# A minibinder against a Methylomonas DUF3616 protein

A leucine sits on a helix of the target, a DUF3616 domain-containing protein from Methylomonas, with an isoleucine beside it and charged side chains all around. Facing this patch is a helical minibinder of 69 residues. The structures and binding effects described here all come from computation, and none is an experimental result.

Target sequence: MDRKNYEGSSNVSGAVALDGNYFVVADDEENRLSVFEKGPEQTLNPAIALSRVFDGEIEDGKGCEIDLEGAAAIGNVYFWIGSHSTNKDGERRPSRHRLFALQIQRNATGEFSGQRYGRIYRTLIDDLILDRRFKPYRLDKAVGIAPKASGGLSIEGLAATPEQSLLIGFRNPLAGGTEKNGRLQDAKALIVPLLNPLNLLQGQTATFGDPIELDLGGYGIRDIAWRQGDEYLIVAGPYHANEDRSEKHRLYLWHSNKPTHKPKRLDADLGELNIEAAFFFPGQTDWVELLSDDGDTKGFQCVSVRL

Starting binder: DDDDERETRELLRQVLRWFVDEADDDEDMREAREVVREFRELAESGDPDGPENARELLRRFLRRVRARQ

The leucine is target L130, and its neighbor is I129. Each variant is compared with the parent, meaning the best design so far. Changes always refer to the binder.

## The nonpolar patch around L130

What does V20K+V36W do to the starting design?

It ranks far lower, and neither change is kept. In the parent, binder V20 on helix 1 rests against target K135 and D140, while binder V36 on helix 2 lies against target L130. The variant has no reliable pose, so its contacts are unknown. A lysine may be repelled by K135, and a tryptophan may be too bulky for a valine's place, but the two effects cannot be separated.

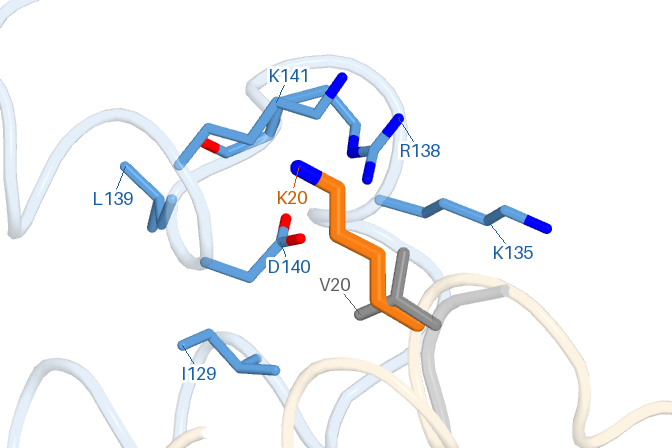
V20K laid onto the parent's pose near target K135, R138 and D140, with the old side chain in gray, the new one in orange and target residues in blue. In every panel, a dashed line is a polar contact in that particular model; the discussion ignores those that don't recur across predictions.

How does L12D+F19Q compare?

Predicted binding is much weaker, and the parent stays. Both positions are on helix 1, where binder L12 only grazes target D126 and binder F19 covers target I129, L130 and R132. The variant finds no dependable placement. Glutamine would cover nonpolar side chains poorly, and aspartate would bring a negative charge near D126, so either change could be responsible.

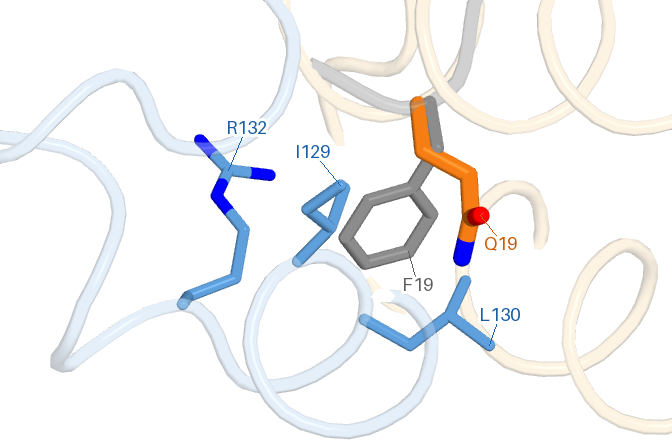
F19Q laid onto the parent's pose, with target I129, L130 and R132.

## The charged rim from R132 to D140

What is the effect of R17T?

It ranks far higher and becomes the parent. Binder R17 on helix 1 forms a salt bridge with target D140 and a hydrogen bond to its backbone, but it also lies close to the positive target R138. The short, neutral threonine just brushes target D140 and K141. Relief of the repulsion from R138 may outweigh the lost bonds.

Other contacts shift too. Binder R9 gains a salt bridge with target D126 and replaces binder R13 beside the like-charged target R92. Binder F19 leaves target R132, and binder V20 loses its backbone hydrogen bond to target K135. The gain may therefore reflect a resettling of the whole helix.

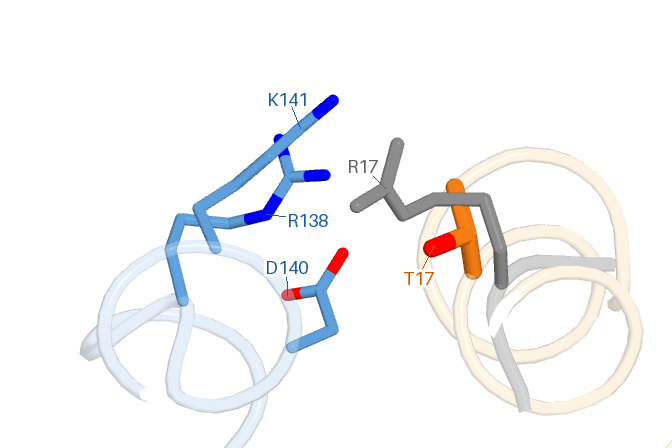
R17T with target R138, D140 and K141.

Where does M29E rank?

It comes out about level with the parent and is not adopted. Binder M29 on helix 2 lies along target R132. Glutamate keeps that contact and adds salt bridges to target R132 and K135. Such pairs may bring little net gain, because charged groups must give up favorable contact with water to form them.

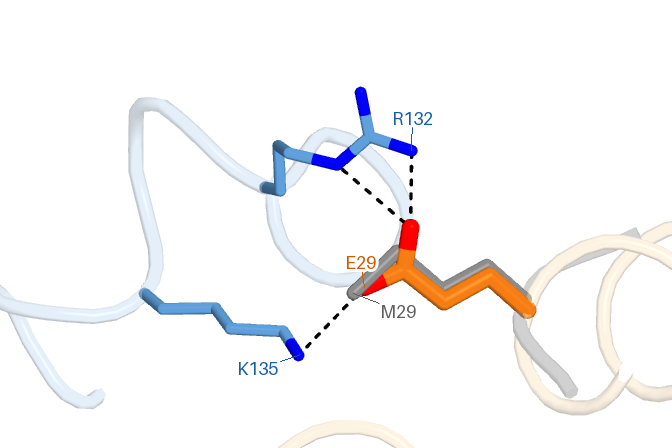
M29E with target R132 and K135.

## Helix 2 and the binder's outer surface

What follows from D24T+R40Q?

The pair is expected to hurt badly and is dropped. Binder D24, in the loop after helix 1, has no lasting contact with the target. Binder R40 on helix 2 leans on target T123 and forms a salt bridge with target D127. The variant cannot be placed reliably. Loss of the charge pair is a plausible cause, though this variant alone cannot clear D24T.

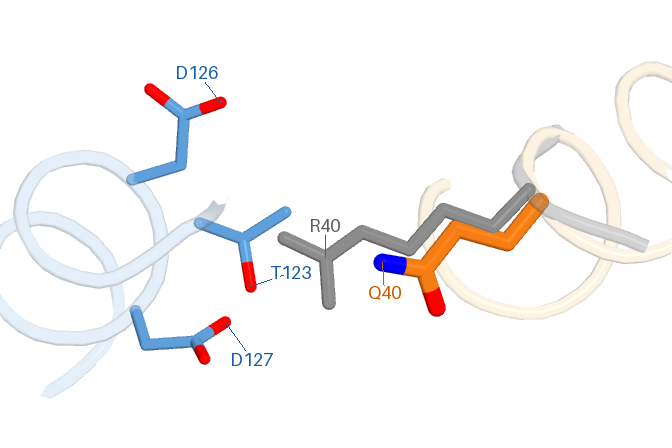
R40Q laid onto the parent's pose, with target T123, D126 and D127.

What does R40Q do by itself?

It also ranks far lower, so the arginine stays. Again no trustworthy pose emerges, which shows that this change is sufficient for a large loss. Glutamine can form hydrogen bonds, but it is shorter than arginine and has no positive charge to offer target D127.

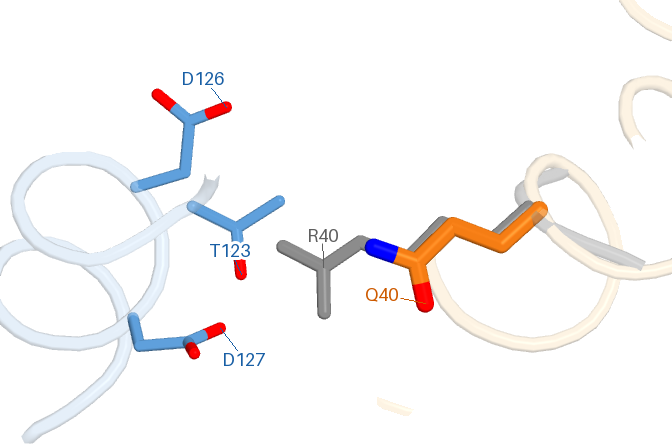
R40Q alone, laid onto the parent's pose beside target T123, D126 and D127.

How does E56A fare?

Predicted binding is essentially unchanged, and the parent is retained. Binder position 56 is on helix 3 and makes no steady contact with the target as either glutamate or alanine. Alanine suits a helix well, and the interface appears not to need this charge.

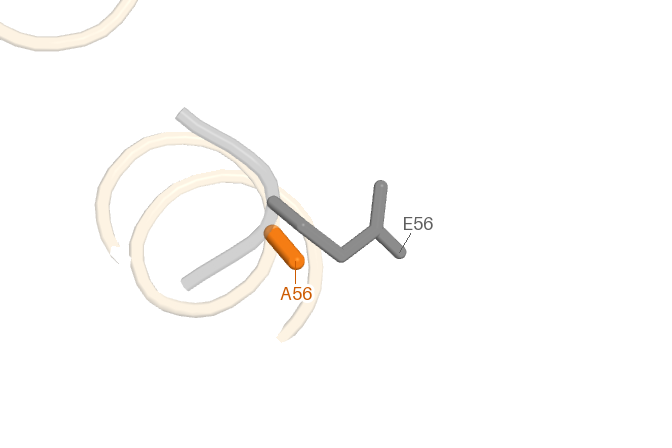
E56A, with no target residue close enough to be drawn.

What happens with E34R?

The variant ranks lower and is set aside. Neither glutamate nor arginine at this helix 2 position holds a contact with the target, so the contacts do not explain the loss. Reversing the charge might disturb the binder's own helices or its longer-range attraction to the target.

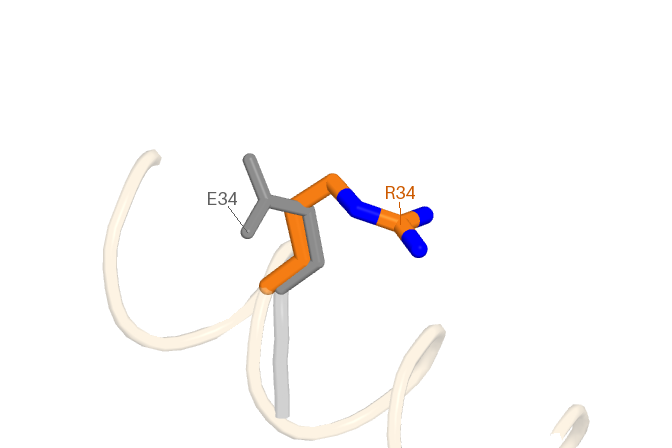
E34R, with no target residue near enough to appear.

What is predicted for R33Y?

Modelled binding is much weaker, and the change is discarded. Binder R33 on helix 2 does two jobs at target L130, packing against the residue and hydrogen bonding to its backbone. With tyrosine, the pose becomes uncertain. A rigid ring probably cannot reproduce the way arginine lays a flexible chain along the leucine while its tip reaches the backbone.

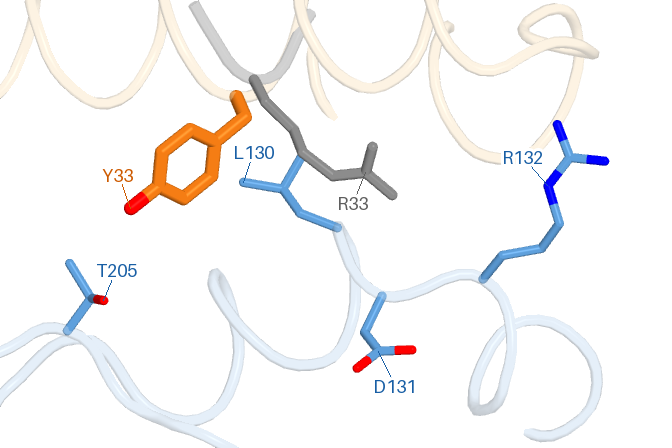
R33Y with target L130, D131, R132 and T205.

How does D1S+R40Q rank?

It falls far below the parent and is not kept. Binder D1, at the start of the chain, has no regular contact with the target, whereas binder R40 pairs with target D127. No reliable pose is found. Since R40Q alone causes a large loss, little can be learned about D1S except that it does not compensate.

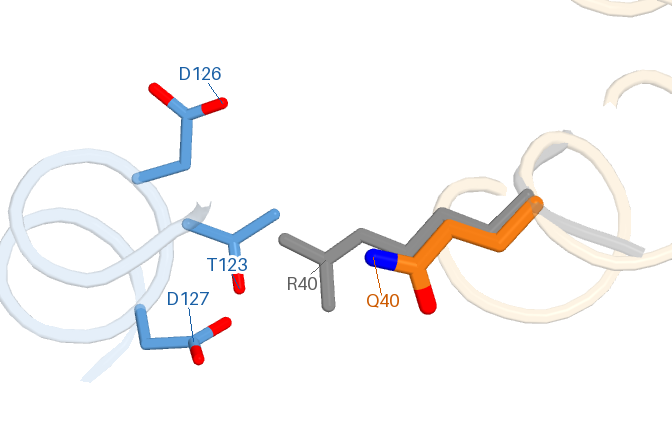
R40Q from the D1S+R40Q variant, laid onto the parent's pose with target T123, D126 and D127.

What comes of R40Q+E44A?

This combination is expected to hurt greatly, and the parent stands. Binder E44 lies about one turn beyond R40 on helix 2 and makes no steady contact with the target. Removing its negative charge along with the arginine's positive one still leaves the binder without a settled pose. The missing salt bridge to target D127 remains the simplest explanation.

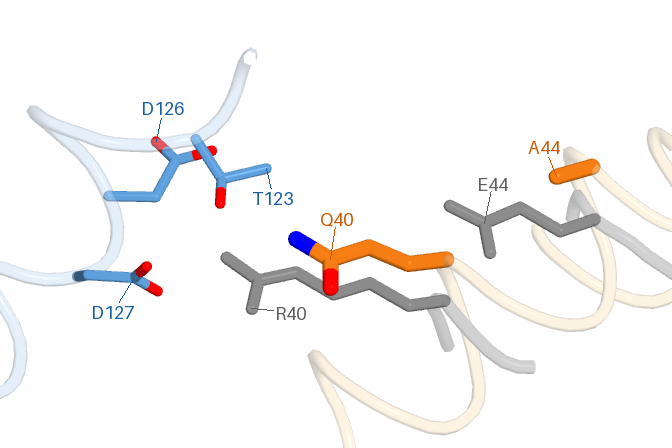
R40Q+E44A with target T123, D126 and D127.

## Helix 1, the loop and the D127 edge

How does F19M compare with the parent?

It ranks far lower, so phenylalanine remains. In this parent, binder F19 nestles against target I129, L130 and K135, and a backbone hydrogen bond also links it to K135. The methionine variant has no dependable pose. Methionine is nonpolar too, so the result suggests that the ring's broad, rigid shape matters. That would also fit the loss seen with L12D+F19Q.

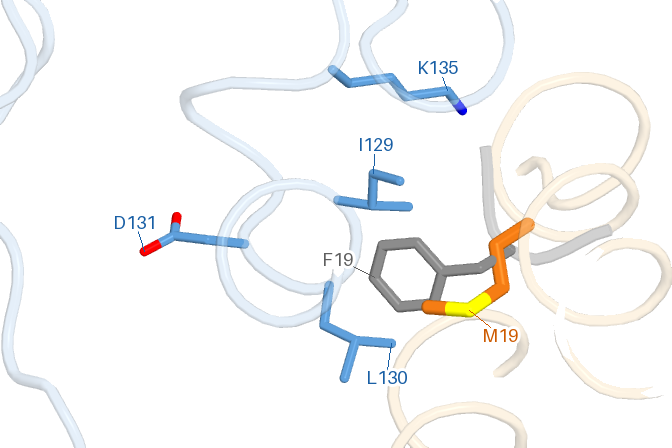
F19M with target I129, L130, D131 and K135.

What does D25T+E56A do?

Predicted binding is stronger, and the variant becomes the parent with both changes. Neither binder position, 25 in the loop or 56 on helix 3, touches the target steadily before or after, so direct contacts do not explain the gain. E56A alone makes no clear difference, which points to D25T or to the combination. Threonine may alter the shape of this acidic loop, but D25T is not tested alone.

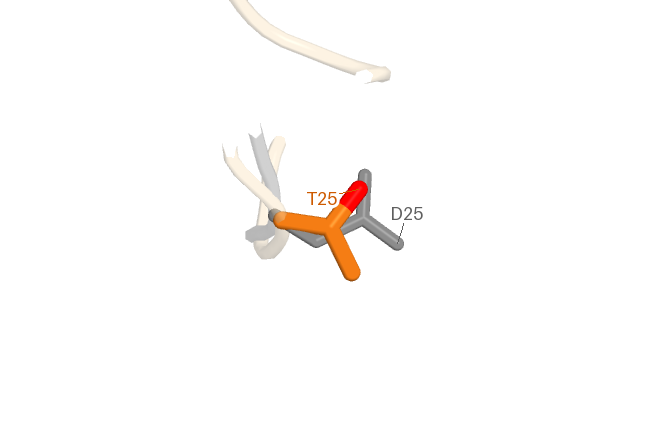
D25T, with no target residue close enough to be drawn.

What is the effect of R40Q on this parent?

It ranks far lower and is not carried forward. This time a pose is available: binder Q40 still lies against target T123, but the salt bridge to target D127 is gone. The interface also shifts at target K135, which loses its contacts with binder F19 and A23 and gains a backbone hydrogen bond with binder V20. Packing on T123 appears insufficient without the charge pair.

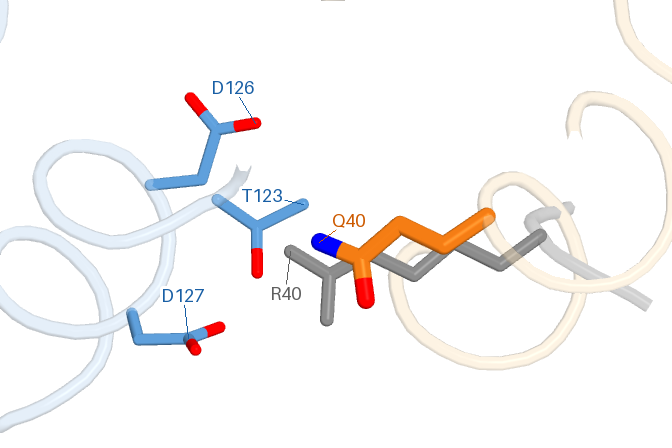
R40Q with target T123, D126 and D127.

## The whole interface

The best design is R17T+D25T+E56A. It ranks far higher than the start and has a well-defined predicted interface. In its model, binder T17 hydrogen bonds to target D140, and binder D21 and D26 form salt bridges with target R138 and R132, respectively.

Final binder: DDDDERETRELLRQVLTWFVDEADTDEDMREAREVVREFRELAESGDPDGPENARALLRRFLRRVRARQ

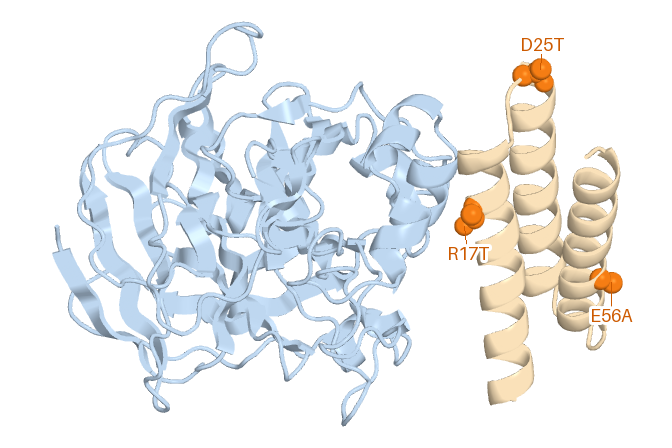
The final complex, with the target in pale blue, the binder in pale orange and side chains that differ from the start as orange spheres.

The predictions favor nonpolar cover for target I129 and L130, with an aromatic ring at binder position 19. Binder L16, V20 and V36 complete the packing in the model, though none is tested alone. Helix 2 is best served by arginine at 33, reaching the backbone of target L130, and arginine at 40, pairing with target D127. At 17, near target R138, small, neutral threonine is preferred to arginine.

The predictions argue against methionine at 19, tyrosine at 33, glutamine at 40 and arginine at 34, as well as the pairs V20K+V36W and L12D+F19Q. Extra salt bridges from position 29 bring no clear predicted benefit, so a new charge pair should not be assumed to help.